# Substitutions in a minibinder against a Strongyloidea oxidoreductase

A lone histidine sits among the largely hydrophobic helix and strand residues of this site on a Strongyloidea oxidoreductase of the short chain dehydrogenase/reductase family. Every structure and binding outcome described here is computed rather than measured.

Target sequence: MRNGILNAVEQTSPNMRARPRPRPRCVNHLSHFVISRQLRSLLARNAPSRIIFVSSICYNWYPLDFSDLQATNYGDSYLQYSRSKLMNHMTAFKLAREKEDGVTVNVLEPGVIETKLLRRGGYTGGPVKDGSYASVHLVMSDELKDTTASYFNHRGNKITSLSSDSTDTSQQDRLWEMSEEICKKFGINF

Starting minibinder, 63 residues: MSDDMEIVYKDPIDKKGKVFLFDIEEGKVYRLSEDKKMTPLEIEIYEILVDLMELVKEISKEL

Predicted starting complex, target first:
């Protein structure tokens, strides 16, 4: 498995052409897609397990352009960032409905506290049960053990008014299929 | 604004979550635990994440 992944990357490298511009944030989508797909079976064998995608309040600012998923326009970093976060929502929701295997998949809008997951009190002495610290809530709360395909703000509250771009299952499926095709070009199979 | 993913394994025995944070932009994996000795399962998860970090770096070069 691990050697196969490394070999797959090496096998696709000789076939790649030079790129005209620095890579957009859609590479981050592919990384999340690969990581979540590759770990799923291990997490399922050790259920209950949770996958948490990190998004932003800007996730719904720009719709995807499926004709230019890699976003070759490097002049608009807000557009690229927004779209990478939309893709996180779409991937998480597809992943959540793909199987019922004891792995839940949710999306978090992080606050400033998210970058301090190493904060001593949150991880050295036991779980924080206060819902005002969203990442700890999603990680530790027994109340959320069966919650999946959901989006939470930085205060730990579920956001139910989701953009249609993120919830449309046909668009989720389209992104998923295109992401698999890109991964195949790098020799990555699931 | 970081571009992160959190992978959580909740150990049934001690009912505490085991948290790995994968930082795409830095290409680093963090394990959030006071216990320096990893269980066999934690070692397996960590090794997979390290390999995926290398894969992410290669994808970034080619895209």
């Amino acid at each position: 498995m691990r050697n196969g992944i490394l070999n797959a990357v090496e096998q696709t490298s000789p076939n790649m052409r030079a790129r005209p511009r620095p890579r957009p944030r859609c590479v981050n989508h592919l990384s999340h897609f690969v990581i979540s797909r590759q770990l799923r079976s291990l997490l399922a064998r050790n259920a209950p397990s949770r996958i948490i995608f990190v998004s932003s309040i800007c996730y719904n600012w720009y719709p995807l352009d499926f004709s230019d998923l890699q976003a070759t326009n490097y002049g608009d970093s807000y557009l690229q960032y927004s779209r990478s976060k939309l893709m996180n929502h779409m991937t998480a929701f597809k992943l959540a409905r793909e199987k019922e295997d004891g792995v839940t998949v949710n999306v978090l809008e992080p606050g400033v506290i998210e970058t301090k997951l190493l904060r001593r009190g949150g991880y050295t002495g036991g779980p924080v049960k206060d819902g005002s610290y969203a990442s700890v809530h999603l990680v530790m709360s027994d109340e959320l053990k069966d919650t999946t395909a959901s989006y939470f703000n930085h205060r730990g509250n579920k956001i139910t008014s989701l953009s249609s771009d993120s919830t449309d299952t046909s668009q989720q499926d389209r992104l998923w299929e295109m992401s698999e095709e890109i991964c195949k070009k790098f020799g990555i199979n699931f | 604004m970081s571009d992160d993913m959190e992978i959580v394994y909740k150990d049934p025995i001690d009912k505490k979550g085991k948290v790995f944070l994968f930082d795409i932009e830095e290409g680093k994996v963090y394990r959030l635990s006071e216990d320096k000795k990893m269980t066999p399962l934690e070692i397996e998860i960590y090794e997979i994440l390290v390999d995926l970090m290398e894969l992410v770096k290669e994808i970034s070069k080619e895209l």

Each step alters the template, meaning the best design so far, and is compared with it. Target residues are marked as such; all others belong to the binder.

## Step 1: phenylalanine in place of Glu6

Problem: What happens when an acidic residue in the first strand becomes aromatic?

Solution: Predicted affinity increases greatly. Glu6 offers only backbone hydrogen bonding to target Ile52. Phe6 keeps this and lies against target Ile52, Val54 and Val139, probably burying a hydrophobic patch that suits glutamate poorly. The pose shifts, and Tyr9 reaches target Ser49. Phe6 is carried forward.

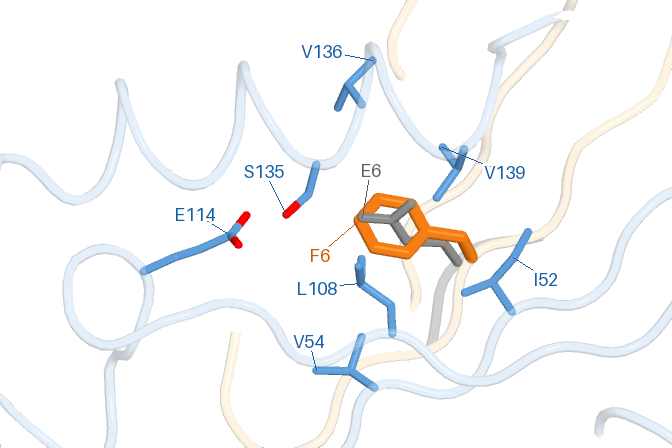
Phenylalanine (orange) in place of Glu6 (gray), with target residues including Ile52, Val54 and Val139 in blue. Throughout, dashed lines are the polar contacts of just the one model drawn; a bond that most other predictions lack is treated as absent in the text.

## Step 2: leucine in place of Asp23

Problem: How does the second strand respond to trading a charge for a hydrophobic side chain?

Solution: The variant ranks far worse. Neither side chain touches the target steadily, so direct contacts do not explain this. The binder shifts, gaining contacts with target Thr115, Leu118 and Arg119 while Phe6, Tyr9 and Phe22 lose packing. Aspartate may support the binder's own shape, and it stays.

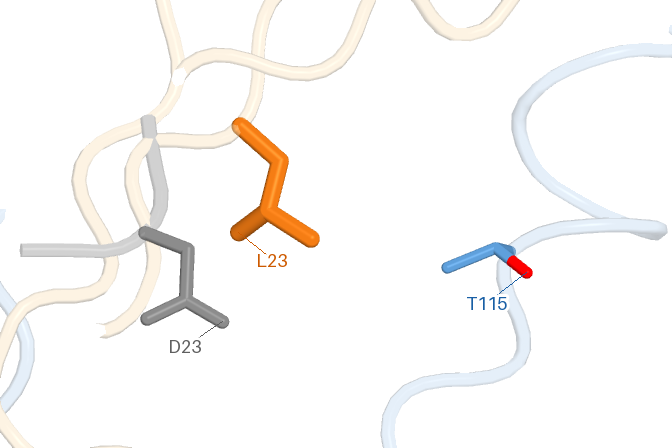
Leucine in place of Asp23, with target Thr115 and the old binder laid onto the new pose.

## Step 3: histidine in place of Met1, valine in place of Leu52

Problem: What comes of a polar ring at the N-terminus and a shorter side chain in the helix?

Solution: The pair is predicted to be neutral. Met1 has no stable partner in this template, whereas His1 hydrogen-bonds to target Arg25 and touches target Tyr81. Val52 keeps target Ile35 and exchanges target Gln38 for target Val34. Gains and losses elsewhere may cancel, and the template is unchanged.

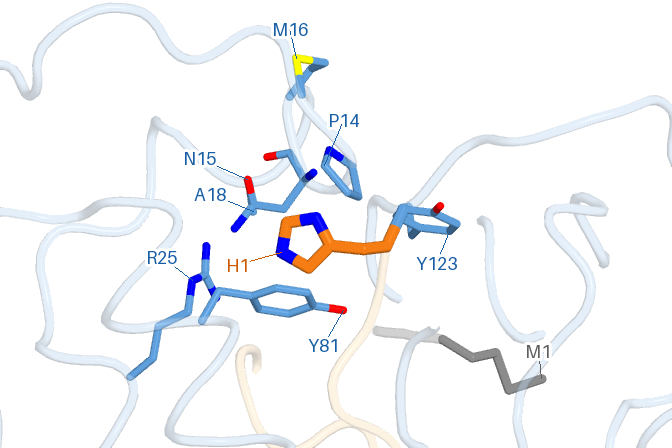
Histidine in place of Met1, with target Arg25 and Tyr81 and the old binder laid onto the new pose.

## Step 4: phenylalanine in place of Asp4, leucine in place of Val56

Problem: What does extra hydrophobic bulk do in the first strand and the helix?

Solution: This design comes out ahead in the prediction. Phe4 retains the backbone hydrogen bonds to target His32 and Val54 and adds packing against target Thr115. Val56 meets only target Ser31, while the longer leucine also reaches target Val34 and Ile35. This step alone cannot divide the credit. Both substitutions enter the template.

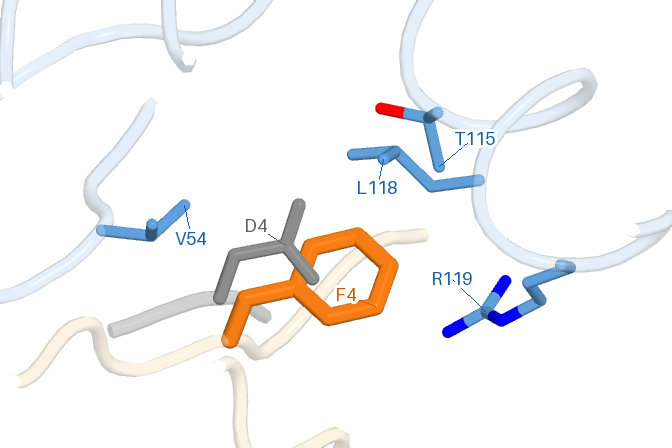
Phenylalanine in place of Asp4, with target Val54 and Thr115.

## Step 5: lysine in place of Met5, leucine in place of Tyr46

Problem: How does a charge in the first strand fare alongside a smaller helix residue?

Solution: Predicted affinity decreases sharply. Met5 nestles against target His32, Ile35, Ser36 and Phe53; lysine keeps only the histidine contact, and Phe4 loses its hydrogen bond to that residue. Position 46 has no lasting contact either way. A charge in mostly nonpolar surroundings is the likelier cause, though it is not isolated. Neither substitution is kept.

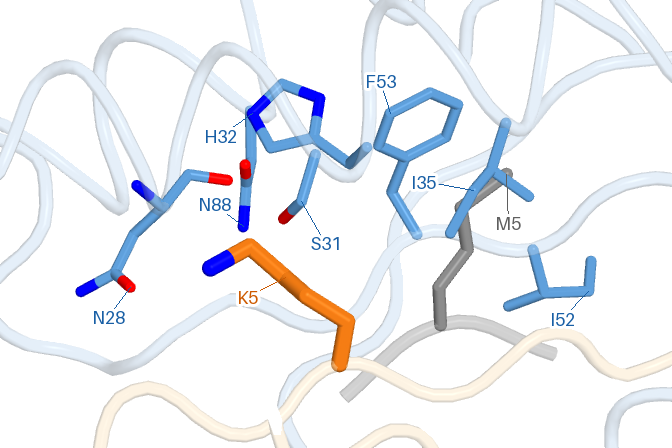
Lysine in place of Met5, with target His32, Ile35 and Phe53.

## Step 6: aspartate in place of Phe4

Problem: What happens when position 4 reverts while Leu56 remains?

Solution: The ranking hardly moves. Aspartate gives up target Thr115 but preserves the backbone hydrogen bonds and the packing against target Val54. The gain in step 4 therefore seems to come mainly from Leu56. The template retains Phe4.

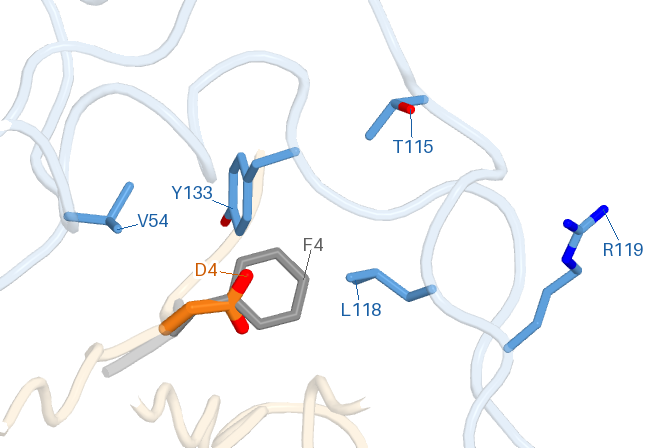
Aspartate in place of Phe4, with target Val54 and Thr115.

## Step 7: proline in place of Val8, leucine in place of Ile48

Problem: What follows from a cyclic residue in the first strand and different branching in the helix?

Solution: The variant underperforms badly in silico. Val8 forms a backbone hydrogen bond with target Arg50. Proline, which has no amide hydrogen, loses that bond, although it still touches target Arg50 and Val139 and adds target Ile52. Either residue at 48 contacts target Leu39, so broken strand pairing is the likely cause. The template stands.

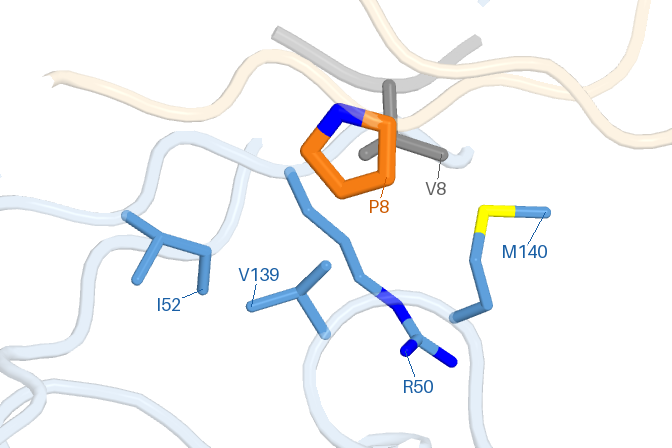
Proline in place of Val8, with target Arg50, Ile52 and Val139.

## Step 8: leucine in place of Ile48

Problem: What does this helix substitution do alone?

Solution: It is predicted to be neutral. Both isomers rest against target Leu39, which appears indifferent to their branching. This points to proline as the source of the loss in step 7. Ile48 stays.

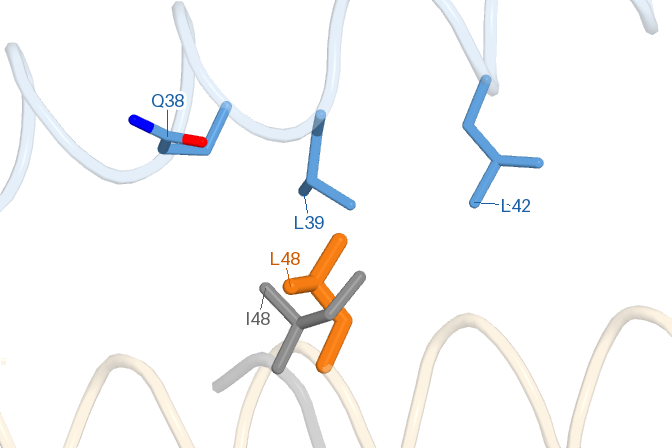
Leucine in place of Ile48, with target Gln38, Leu39 and Leu42.

## Step 9: isoleucine in place of Phe22

Problem: How does a branched aliphatic side chain compare with a ring in the second strand?

Solution: Isoleucine outperforms phenylalanine in silico. The contacts do not show why: Phe22 packs against target Ile35, Ile22 only grazes it, and Phe4 loses its hydrogen bond to target His32 as the pose shifts. Perhaps a beta-branched residue suits the strand better. Ile22 joins the template.

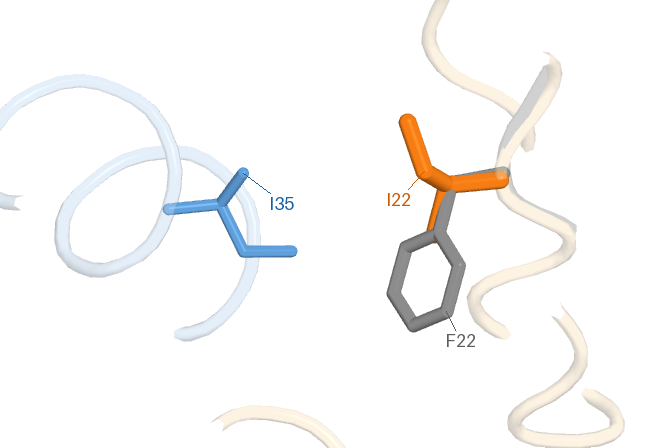
Isoleucine in place of Phe22, with target Ile35.

## Step 10: tryptophan in place of Met5, asparagine in place of Val50

Problem: What results from a large ring in the first strand and a polar residue in the helix?

Solution: The design comes out behind in the prediction. Trp5 adds target Ser36 and Ile51 to methionine's partners, but Ile7 loses target Leu39 and Ile51, suggesting that the ring crowds its neighbor. Position 50 makes no steady contact before or after, though asparagine could destabilize the helix. Either may be responsible, and both are dropped.

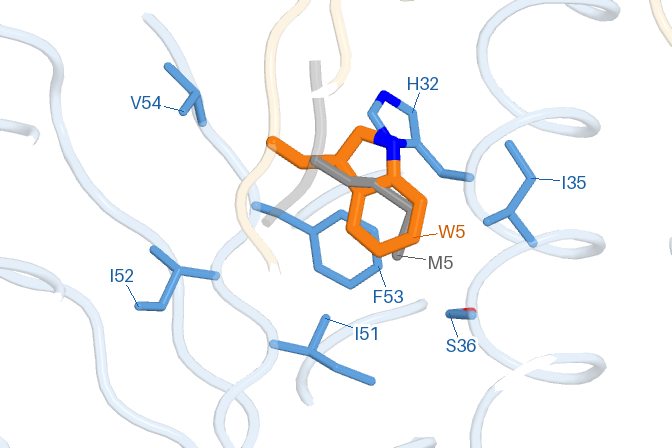
Tryptophan in place of Met5, with target His32, Ile35, Ile51 and Phe53.

## Step 11: lysine in place of Ile7, phenylalanine in place of Leu21

Problem: What if the first strand gains a charge and the second a ring?

Solution: Together they are predicted to be strongly deleterious. Ile7 fits against target Leu39, Leu43 and Ile51. Lys7 leaves this cluster, touching target Met140 and bonding through its backbone to target Arg50, while Phe4 loses its pairing with target Val54. Phe21 meets target Leu118, which Leu21 only brushes, and target Arg119. Vacating the hydrophobic cluster probably dominates, but the effects are not separated. Neither is adopted.

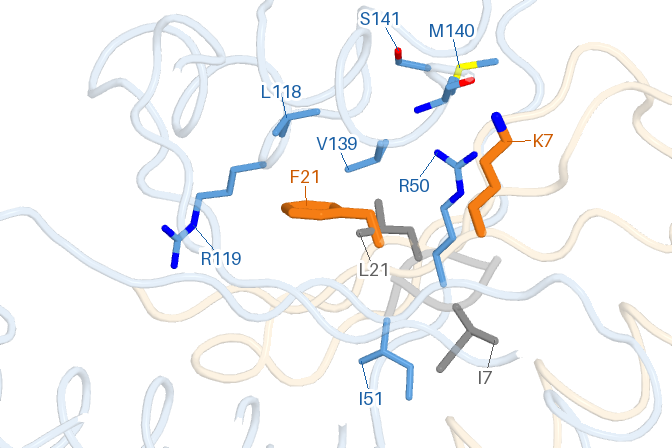
Lysine in place of Ile7 and phenylalanine in place of Leu21, with target Arg50, Ile51, Leu118, Arg119 and Met140.

## Step 12: methionine in place of Phe4 and of Lys57

Problem: How do flexible, nonpolar side chains fare at these strand and helix positions?

Solution: The variant ranks level with the template. Met4 keeps target Val54, loses target Thr115 and regains the backbone bond to target His32, again suggesting a tolerant position. Met57 contacts target Arg19, whereas lysine just skims target Val9. Neither is carried forward.

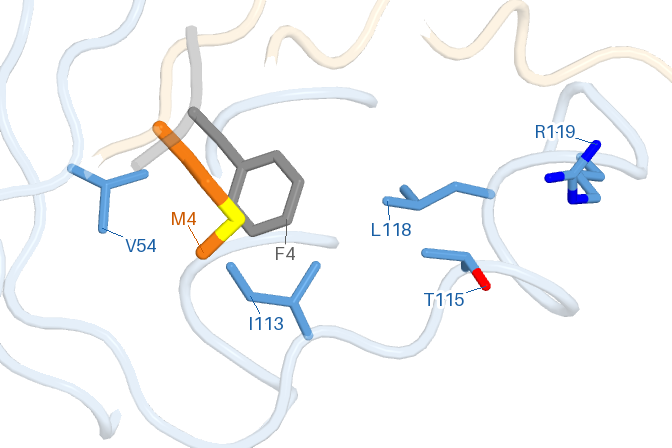
Methionine in place of Phe4, with target Val54 and Thr115.

## Step 13: glutamine in place of Glu54

Problem: What is the effect of removing a negative charge from the helix?

Solution: Predicted affinity is essentially unchanged. Glu54 lies against target Arg2, while glutamine finds no regular partner; elsewhere, Phe4 recovers its hydrogen bond to target His32. The arginine contact seems either minor or compensated. Glu54 remains.

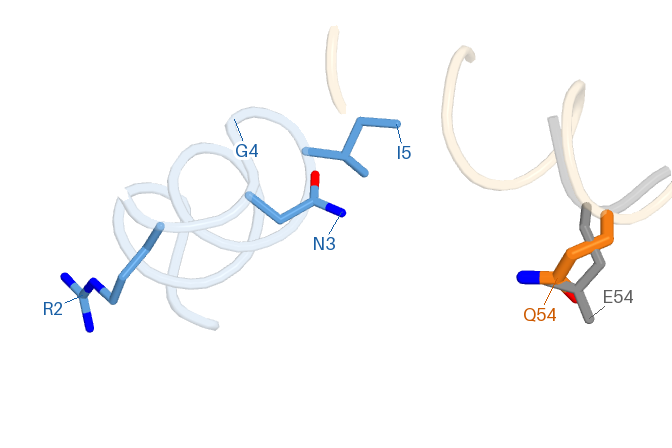
Glutamine in place of Glu54, with target Arg2 and Ile5.

## Step 14: glutamate in place of Asp23, phenylalanine in place of Glu26

Problem: What do a longer acid in the second strand and a ring in the adjoining loop change?

Solution: The prediction is roughly a tie. Neither original residue holds a steady contact. Glu23 forms a salt bridge with target Arg19, and Phe26 leans on target Arg19 and Pro22, while other contacts rearrange. Keeping the acid may explain the contrast with step 2. The template stays as it is.

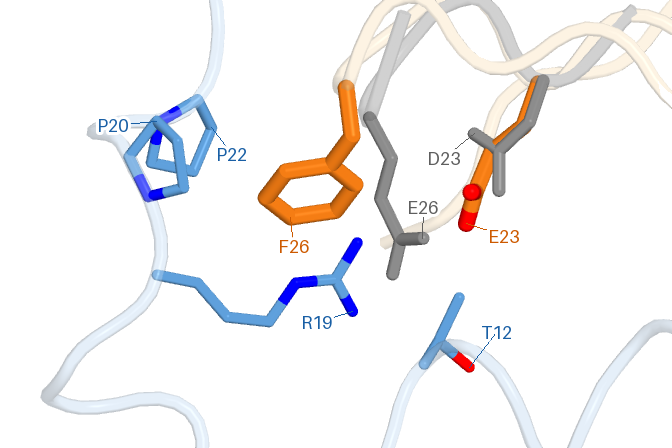
Glutamate in place of Asp23 and phenylalanine in place of Glu26, with target Arg19 and Pro22 and the old binder laid onto the new pose.

## Step 15: proline in place of Val8, aspartate in place of Glu25

Problem: How does proline in the first strand fare when paired with a shorter acid in a loop?

Solution: The combination ranks worse. Pro8 again adds target Ile52 but forfeits the backbone bond to target Arg50. Glu25 hardly reaches target Arg23, whereas Asp25 makes a salt bridge with target Arg25 and a hydrogen bond to target Asn28. These gains apparently cannot make up for the lost strand pairing, and neither substitution is kept.

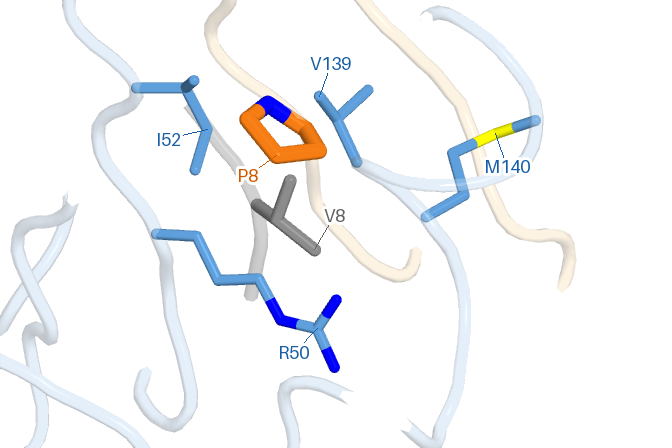
Proline in place of Val8, with target Arg50, Ile52 and Val139.

## What this target wants from a binder

The best design is the template from step 9, carrying Phe4, Phe6, Ile22 and Leu56. It ranks far better than the start, and its interface is predicted with confidence.

Final sequence: MSDFMFIVYKDPIDKKGKVFLIDIEEGKVYRLSEDKKMTPLEIEIYEILVDLMELLKEISKEL

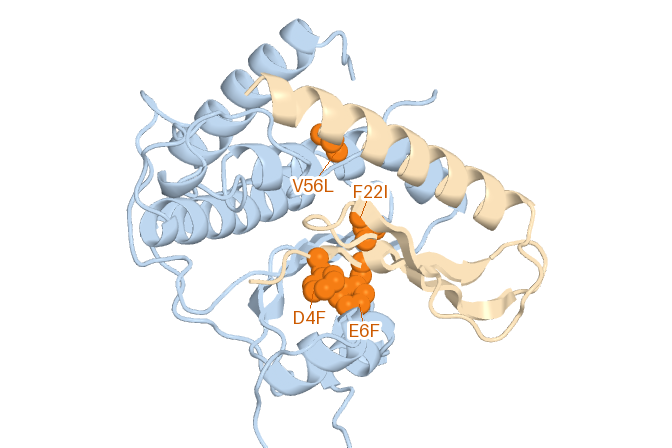
The final complex, with the target pale blue, the binder pale orange and side chains that differ from the start as orange spheres.

The predictions favor a binder strand whose positions 4, 6 and 8 pair through the backbone with target Val54, Ile52 and Arg50. On one face, they favor an aromatic ring at 6, covering target Ile52, Val54 and Val139. On the other, they favor medium-sized hydrophobic residues: methionine at 5 against target His32, Ile35 and Phe53, and isoleucine at 7 against target Leu39, Leu43 and Ile51.

In the helix, leucine is preferred to valine at 56, where it reaches target Val34 and Ile35, while 48 and 52 appear to accept similar aliphatic residues. The second strand does best with isoleucine at 22 and an acid at 23, for reasons the contacts leave open. Position 4 tolerates varied side chains.

The models argue against proline at 8 and leucine at 23 and, less certainly because they come paired with other substitutions, against lysine at 5 or 7 and tryptophan at 5. Variants that add salt bridges at the rim show no predicted advantage.